# Fitting a helical minibinder to a RidA family protein

The starting design is an 81-residue minibinder that rests its second and third helices against the target, a RidA family protein from an unclassified Pseudonocardia.

Target sequence: MERISVNPVTWSQPMGFDQAVVVSGAGRTVYCSGQTAMSADGAPLHDGDLPAQLATSLDNLEGVLVAAGTGLAGLVRLTVYATDVDALLEHYGVLAARLGAAGVAPATTVLGVTRLAVPGQLVELEGTAAM

Starting design: HPMTLRERLEELMRELEEEYRAAMAEAEDPEERAAIEQIYQFRFARSQRSLRENPSEKSLKRVRAAIGLFRFINERVRAAR

Co-folded model of the target and the binder:
């Protein structure tokens, strides 16, 4: 598989994402369901604690990707849904540390939503990977 | 006696500027420096006058978000060296 970062403008690179990612020769594509801070039994965790919810959501996203045969390093696309974008950006370092450790810069969108499906959840991660 | 909204906003604005200046000092690549400057000037600096003239809890929150983003930028710039 070949992965090519595409940046006709470069302002996003210090923010840890590429303007686009081109994938060629991938044998498999993984489309993940949205991941939130849920326990294995489906219980919501870390009520009111955005950085803990973000960390747990990343753990859950990684767990799904590993089960699918890849990991965070396979991410080509990431969408971040937050009920409070300013709070998410204040804690963006949590996301950055995990993606940086994986050596990946997926094409990324961050946007605000009125609410998430599970009451008390503040952030949801939707990932797509290629391998 | 708790700080006023204006006093808290000015403290956060100083912190944001410190993070920006640190990122600029650490960035060695001219294209990276231009990108960091563009983020600061177009996303944050142009609105600073408006924020200072009308301090609010929303203003504080937005500056904290900017600080968080620039702390992340600093971490990436240092890791890339």
């Amino acid at each position: 598989m070949e992965r090519i970062s595409v940046n006709p403008v470069t302002w996003s690179q210090p923010m840890g994402f590429d303007q686009a990612v081109v994938v060629s020769g991938a044998g498999r594509t993984v489309y993940c369901s949205g991941q939130t801070a849920m326990s294995a039994d489906g219980a919501p965790l870390h009520d009111g604690d955005l950085p803990a919810q973000l960390a747990t959501s990343l753990d859950n996203l990684e767990g799904v990707l590993v089960a699918a045969g890849t990991g965070l390093a396979g991410l080509v696309r990431l969408t971040v849904y937050a009920t409070d974008v300013d709070a998410l950006l204040e804690h963006y370092g949590v996301l950055a540390a995990r993606l940086g450790a994986a050596g990946v810069a997926p094409a990324t969108t961050v946007l605000g939503v009125t609410r998430l499906a599970v009451p008390g959840q503040l952030v949801e991660l939707e990932g797509t990977a290629a391998m | 006696h708790p700080m006023t909204l204006r006093e808290r906003l000015e403290e956060l604005m100083r912190e944001l500027e410190e993070e920006y200046r640190a990122a600029m000092a650490e960035a060695e690549d001219p294209e990276e420096r231009a990108a960091i400057e563009q983020i600061y000037q177009f996303r944050f600096a142009r609105s600073q006058r408006s924020l200072r003239e009308n301090p609010s809890e929303k203003s504080l929150k937005r500056v904290r978000a900017a600080i968080g983003l620039f702390r992340f930028i600093n971490e990436r710039v240092r890791a890339a060296r």

Helix 2 meets a largely hydrophobic target loop carrying Trp11, Pro14 and Met15. Helix 3 runs from the target's acidic Asp84, Asp86 and Glu90, past its Leu89 and Tyr92, to that same loop. All structures and outcomes here come from computation, with nothing measured in a laboratory. Each variant mutates the template, the best binder design so far.

## The surface around target Met15

Problem: What happens when helix 3 takes Ala65 to Val and Leu69 to Lys?

Solution: The model finds binding far less likely. Ala65 lies against target Asp86 and Leu89, and Leu69 against target Met15, but the variant cannot be placed reliably. Burying lysine's charge may be costly, though valine could also crowd its neighbours.

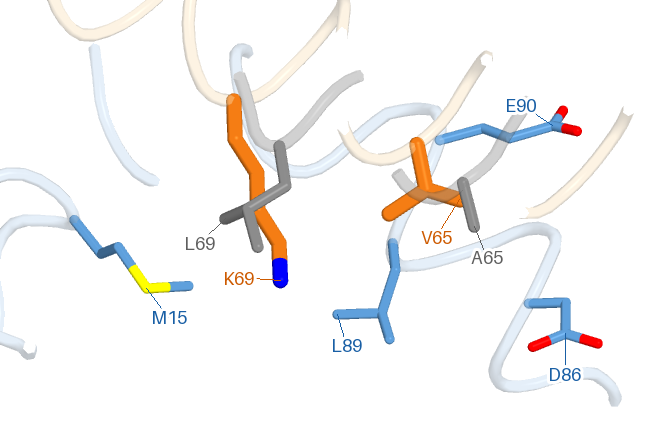
Ala65 to Val and Leu69 to Lys near target Met15 and Leu89, with old side chains gray, new ones orange and target residues blue. Here and below, any dashes link polar atoms that lie close in one sampled model; the discussion ignores those that don't recur across predictions.

Problem: How does Arg43 to Phe, in helix 2, fare?

Solution: This variant is far more likely to bind, by the model, and becomes the template. Arginine only grazes target Trp11, whereas phenylalanine settles against target Met15 and Leu89. These greasy side chains probably suit an aromatic ring better than a charge.

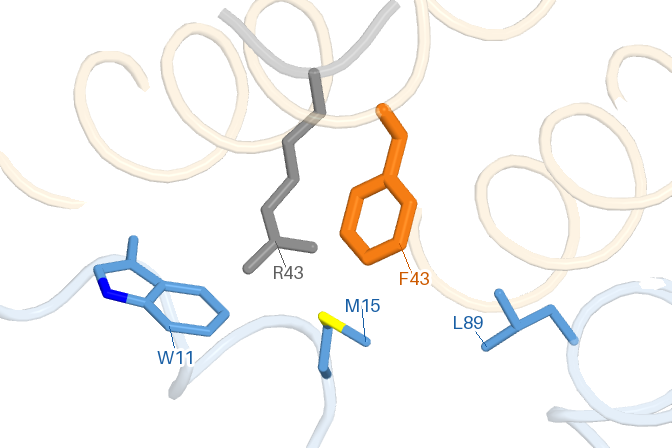
Arg43 to Phe with target Trp11, Met15 and Leu89.

## The Pro14 loop and the acidic patch

Problem: Suppose helix 2 takes Ala35 to Ser and Ile39 to Met. What follows?

Solution: Binding is predicted to be much less likely. Both original residues touch target Trp11 and Pro14, and the variant has no dependable pose. Added polarity or a more flexible side chain may loosen this nonpolar fit.

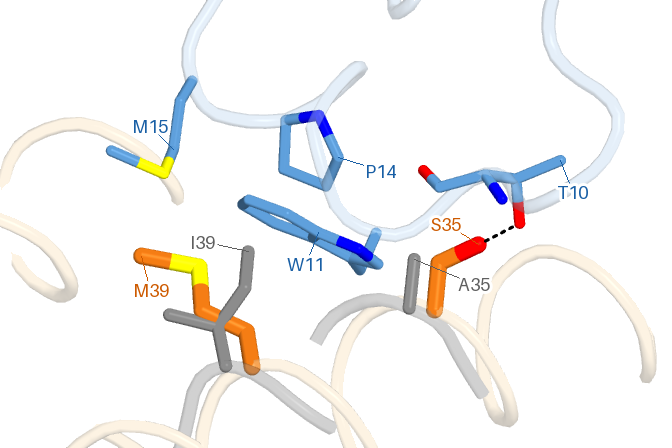
Ala35 to Ser and Ile39 to Met beside target Trp11, Pro14 and Met15.

Problem: What about Ala35 to Phe with Ala65 to Thr?

Solution: The modelled chance of binding falls sharply. Ala35 sits against the target loop and Ala65 against target Asp86 and Leu89. Either site may lack room for more bulk, but the variant's placement is too uncertain to tell.

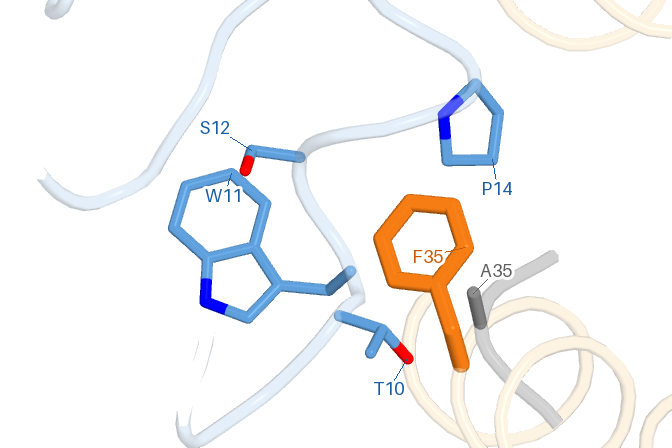
Ala35 to Phe near target Trp11 and Pro14.

Problem: How does the template respond to Phe43 to Ala and Lys61 to Arg?

Solution: It becomes far less likely to bind in the model, which finds no convincing arrangement. Alanine removes the ring that meets target Met15 and Leu89. Arginine keeps the charge that pairs Lys61 with target Asp84, so the missing ring is the likelier, though unproven, cause.

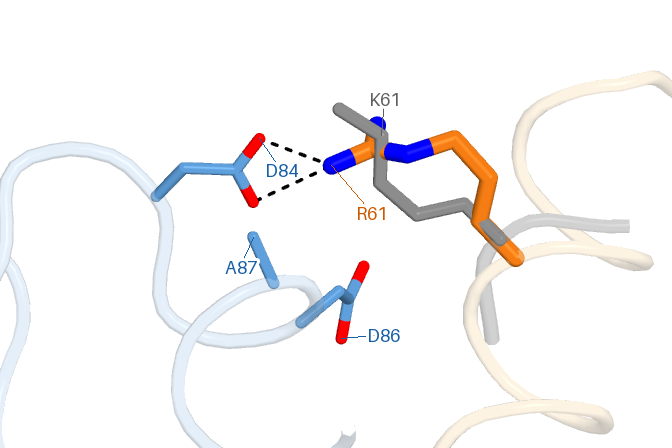
Lys61 to Arg near target Asp84 and Asp86.

Problem: What comes of Phe43 to Tyr with Ile73 to Val?

Solution: By the model, binding is much less likely, and the pose is unresolved. Tyrosine could bring a hydroxyl against nonpolar target Met15 and Leu89, while valine shortens a side chain touching target Pro14.

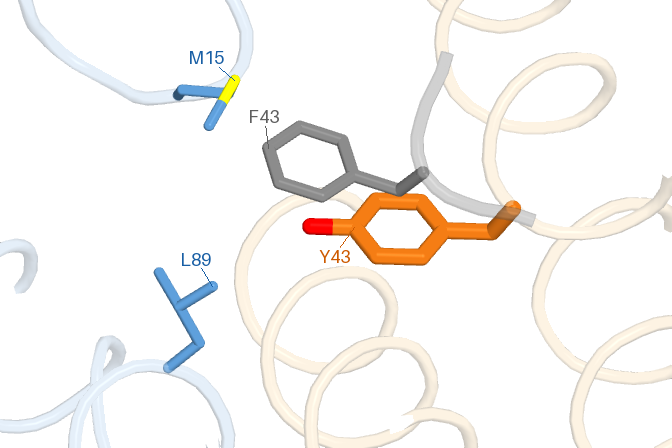
Phe43 to Tyr beside target Met15 and Leu89.

Problem: Early in helix 3, what do Lys61 to Arg and Arg64 to Gly do?

Solution: They leave the design far less likely to bind, as computed. The template's Lys61 forms a salt bridge with target Asp84, and its Arg64 brushes target Glu90. No trustworthy pose emerges for the variant. Glycine may destabilize the helix, or arginine may fit the bridge poorly.

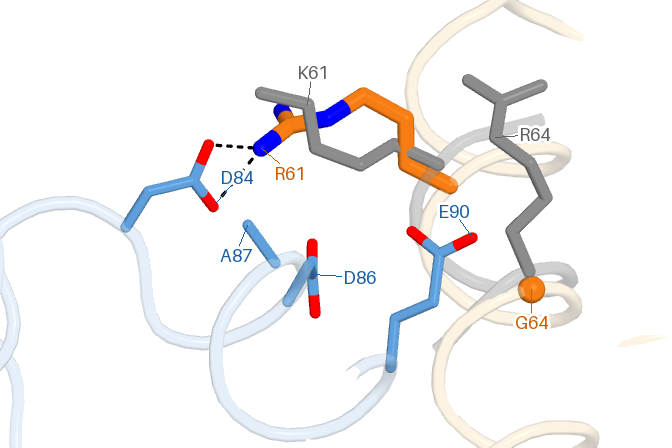
Lys61 to Arg and Arg64 to Gly with target Asp84, Asp86 and Glu90.

## Where helices 2 and 3 meet the target

Problem: How do Glu31 to Gly and Leu69 to Tyr compare with the template?

Solution: The model rates this pair much less likely to bind and cannot settle its position. Glu31 only skims target Thr10, while Leu69 nestles against target Met15 and Tyr92. Tyrosine may be too large there, and glycine may weaken helix 2.

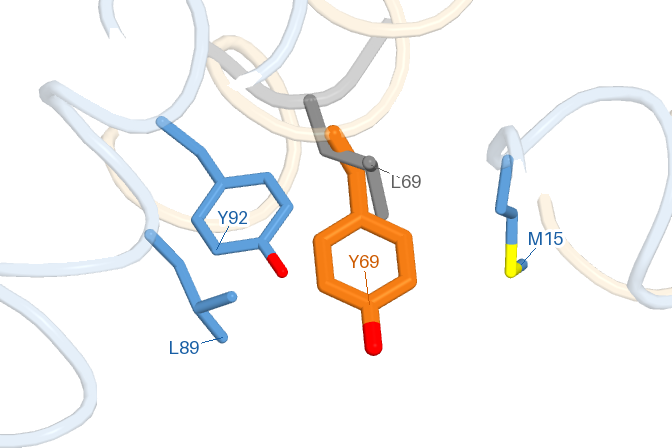
Leu69 to Tyr among target Met15, Leu89 and Tyr92.

Problem: And Ile39 to Leu with Leu69 to Asn?

Solution: Predicted binding becomes far less likely, with no reliable pose. Both original side chains touch target Met15. Polar asparagine seems ill suited to that surface, although reshaping residue 39 could also matter.

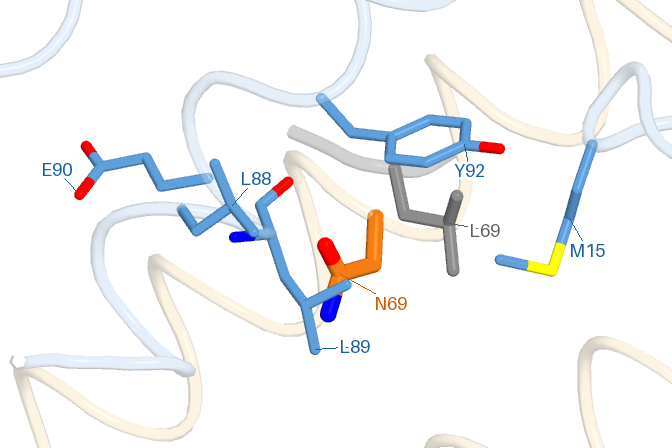
Leu69 to Asn near target Met15 and Tyr92, with the variant laid onto the earlier design's pose.

Problem: What is the effect of Ile36 to Gln and Ala65 to Lys?

Solution: The computed likelihood of binding drops steeply. Ile36 rests on target Pro14, and Ala65 on target Asp86 and Leu89. Nearby acids might attract lysine, but its length may not fit, and glutamine makes a nonpolar contact polar. The variant's own contacts remain uncertain.

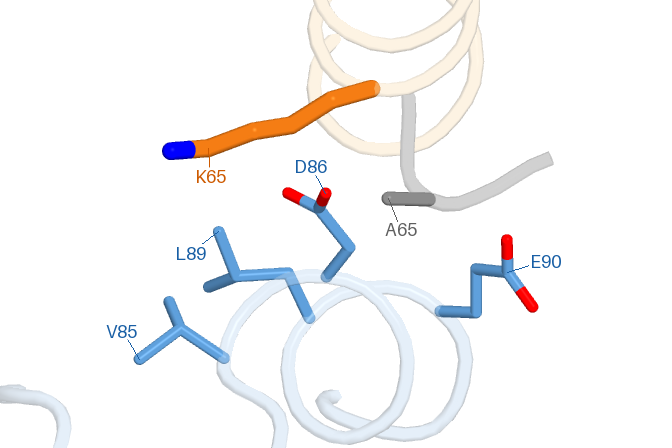
Ala65 to Lys near target Asp86, Leu89 and Glu90.

Problem: Where do Ala35 to Arg and Arg76 to Gln lead?

Solution: They give a variant that the model considers far less likely to bind and cannot place with confidence. Arginine may crowd target Trp11 and Pro14, while the shorter glutamine may lose Arg76's hydrogen bond to the backbone of target Gln13.

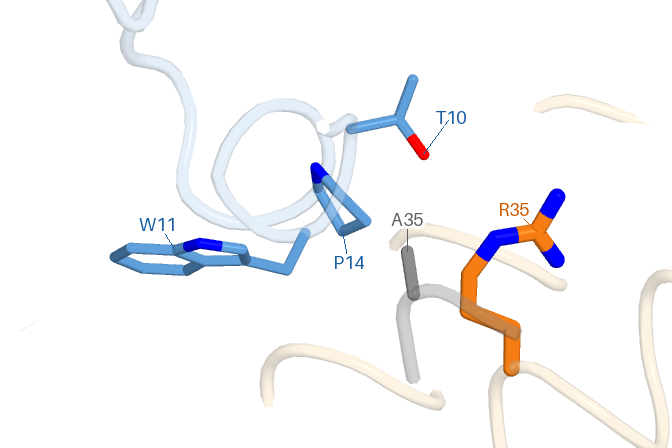
Ala35 to Arg beside target Thr10, Trp11 and Pro14.

## The far end of helix 3

Problem: What happens with Arg76 to Tyr and Val77 to Ala?

Solution: The model makes binding more likely, and both mutations enter the template. Where arginine meets target Gln13 and Pro14, tyrosine lies against target Gly16, Leu99 and Gly100 and hydrogen bonds to the backbone of target Val104. Glycines leave backbone exposed, which can suit a flat ring. Residue 77 makes no lasting contact in either form, but its contribution cannot be separated.

Packing shifts elsewhere too. Leu69 gains target Leu89, and Phe72 gains target Gly16 and Leu95. Meanwhile Phe43 leaves target Leu89, Arg62 leaves target Asp86, and Leu69 leaves target Tyr92.

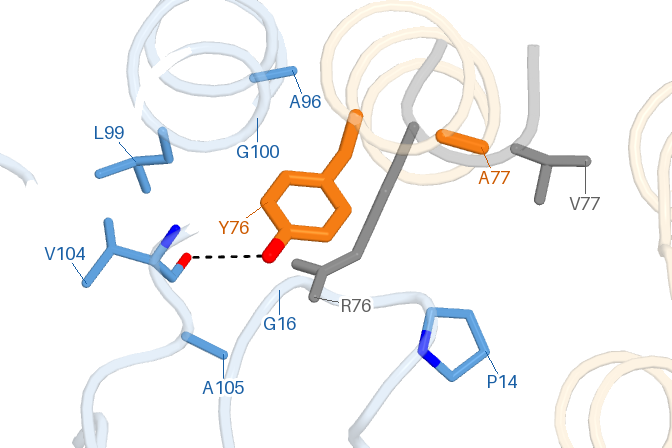
Arg76 to Tyr and Val77 to Ala near target Gly16, Leu99, Gly100 and Val104, with the old binder laid onto the new pose.

Problem: What does Tyr76 to Leu do alone?

Solution: Binding is much less likely, according to the model. Leucine merely brushes target Gln13, Pro14 and Gly16, and has no hydroxyl for target Val104. The contacts just gained by Leu69 and Phe72 also vanish, suggesting that tyrosine helps seat this stretch of helix.

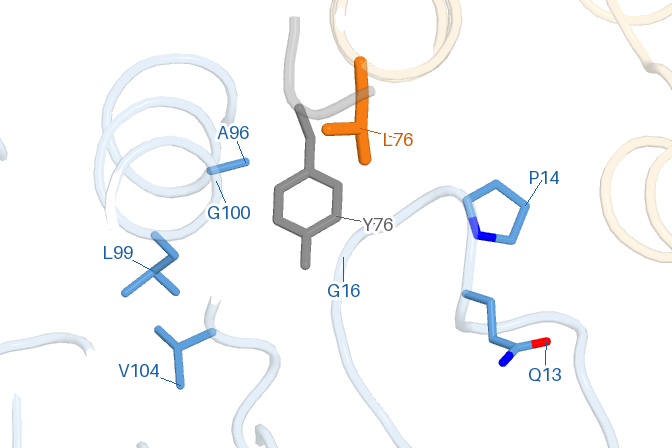
Tyr76 to Leu with target Gly16, Leu99 and Val104.

## Around target Leu89

Problem: How do Phe44 to Leu, in helix 2, and Leu69 to Ile fare?

Solution: The variant is predicted to be more likely to bind and becomes the template. Isoleucine touches target Met15 and Leu89 just as leucine does, and residue 44 has no persistent target contact before or after. The contacts do not explain the gain.

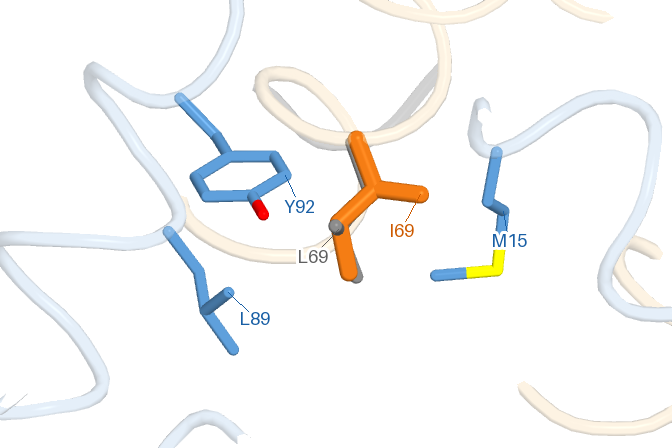
Leu69 to Ile among target Met15, Leu89 and Tyr92.

Problem: What follows from Ala65 to Ser?

Solution: Serine makes binding less likely in the model. It keeps alanine's contact with target Asp86 and adds target Leu89, but partly burying a hydroxyl may cost more than that packing returns.

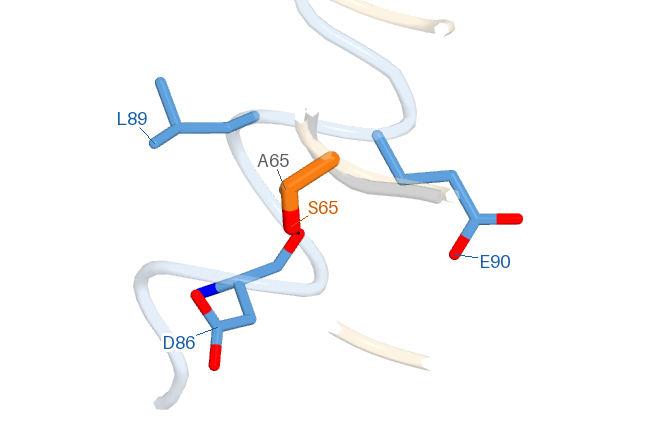
Ala65 to Ser beside target Asp86 and Leu89.

Problem: One helical turn along, what about Gly68 to Arg?

Solution: The modelled chance of binding plunges. Glycine lightly touches target Leu89, Glu90 and Gly93, while arginine yields no credible pose. The helices probably pass too closely for a long side chain, despite the nearby acid.

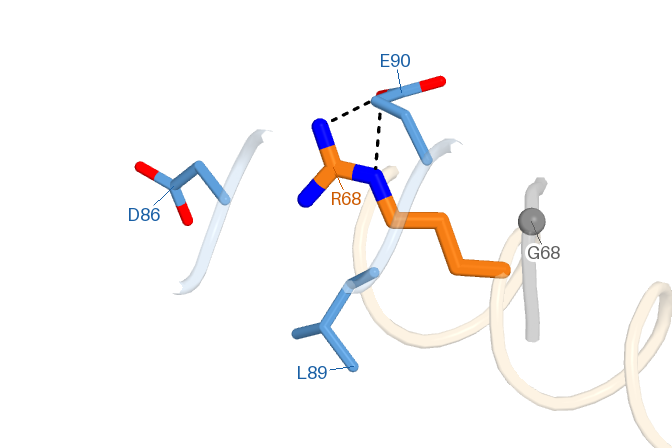
Gly68 to Arg near target Asp86, Leu89 and Glu90.

## Helix 1 and the surroundings of binder Phe72

Problem: What does the charge reversal Arg6 to Glu do in helix 1?

Solution: Binding is about as likely as before, by the model, and the template stays. Neither side chain holds a contact with the target.

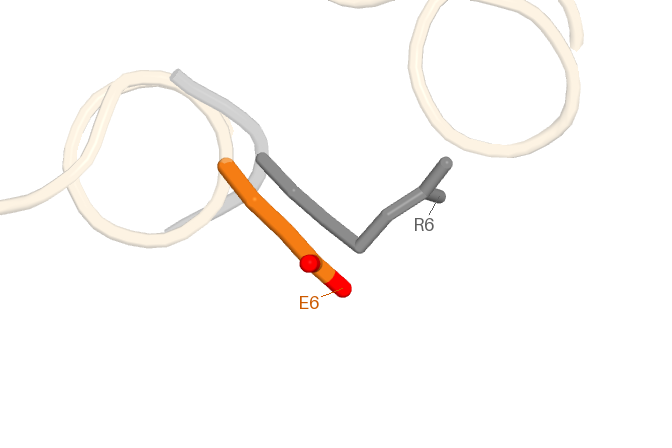
Arg6 to Glu, with no target residue close enough to draw.

Problem: How do Gln41 to Arg and Phe72 to Gly affect the design?

Solution: The predicted likelihood of binding hardly changes, so the template is kept. Phe72 spreads from target Met15 and Gly16 across the target helix between Tyr92 and Leu99, whereas glycine only skims that helix. Residue 41 has no steady partner either way. Ala79 gains target Ala101, while Gln38 loses target Trp11 and Ile39 loses target Pro14. Why so much packing can be spared is unclear from the contacts.

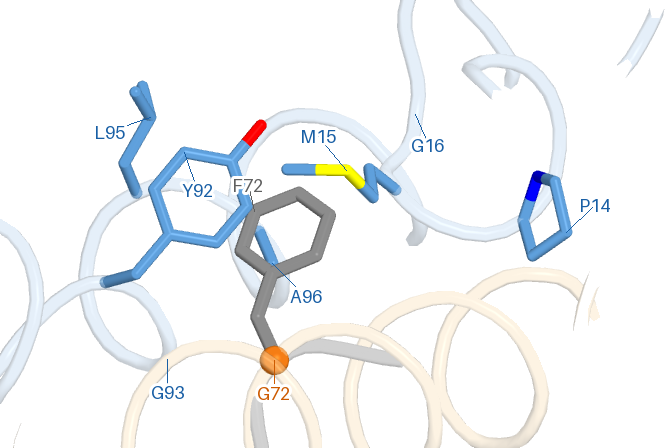
Phe72 to Gly with target Met15, Tyr92, Gly93 and Ala96.

Problem: What results from Phe72 to Ile with Ile73 to Tyr?

Solution: The model judges binding far less likely and offers no firm pose. Ile73 fits against target Pro14 and Met15, where tyrosine may be too bulky. Branched isoleucine could also clash at position 72 in a way that glycine cannot.

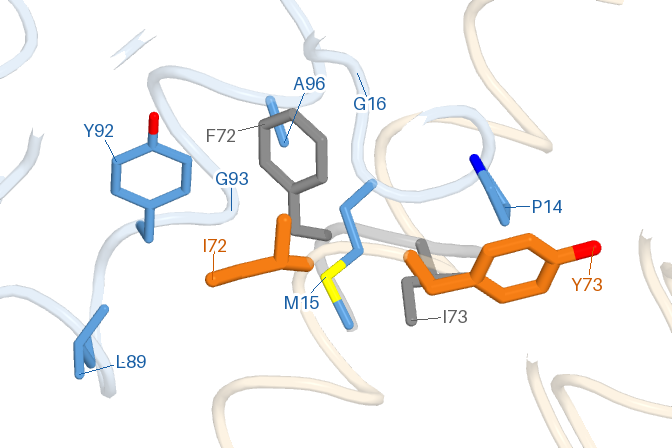
Phe72 to Ile and Ile73 to Tyr near target Pro14, Met15 and Tyr92.

## The whole interface

The best design carries Arg43 to Phe, Phe44 to Leu, Leu69 to Ile, Arg76 to Tyr and Val77 to Ala. By the model, it is far more likely to bind than the starting design, and its interface is confidently predicted.

Final design: HPMTLRERLEELMRELEEEYRAAMAEAEDPEERAAIEQIYQFFLARSQRSLRENPSEKSLKRVRAAIGIFRFINEYARAAR

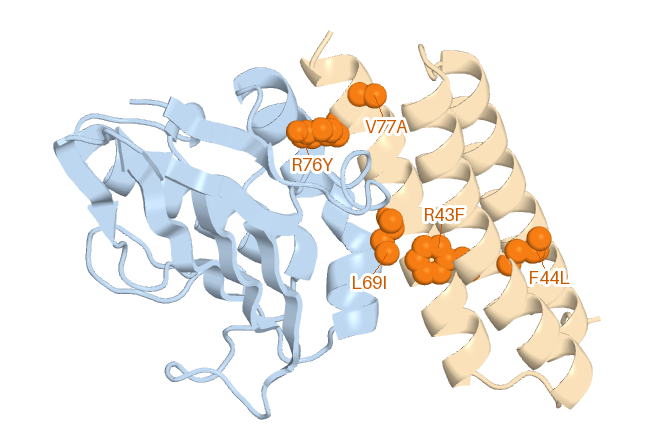
The final complex, with the target pale blue, the binder pale orange and side chains that differ from the start as orange spheres.

The predictions favor hydrophobic cover for target Trp11, Pro14, Met15 and Leu89, supplied by binder Ala35, Ile36, Ile39, Ile69 and Ile73. They strongly prefer phenylalanine to arginine at binder position 43, although its contacts do not persist in the final pose. At 76 they favor tyrosine, which combines ring packing with a hydrogen bond to the target backbone. Phe72 packs broadly, yet one variant does about as well without its ring. At the acidic patch, binder Lys61 and Arg64 form salt bridges with target Asp84 and Glu90.

The predictions also favor keeping the binder's Ala65 and Gly68 small, since even serine at 65 is disfavored, and arginine at 68 strongly so. Paired mutations suggest, less firmly, avoiding bulk at 35 and 73 and polar or charged side chains at 69.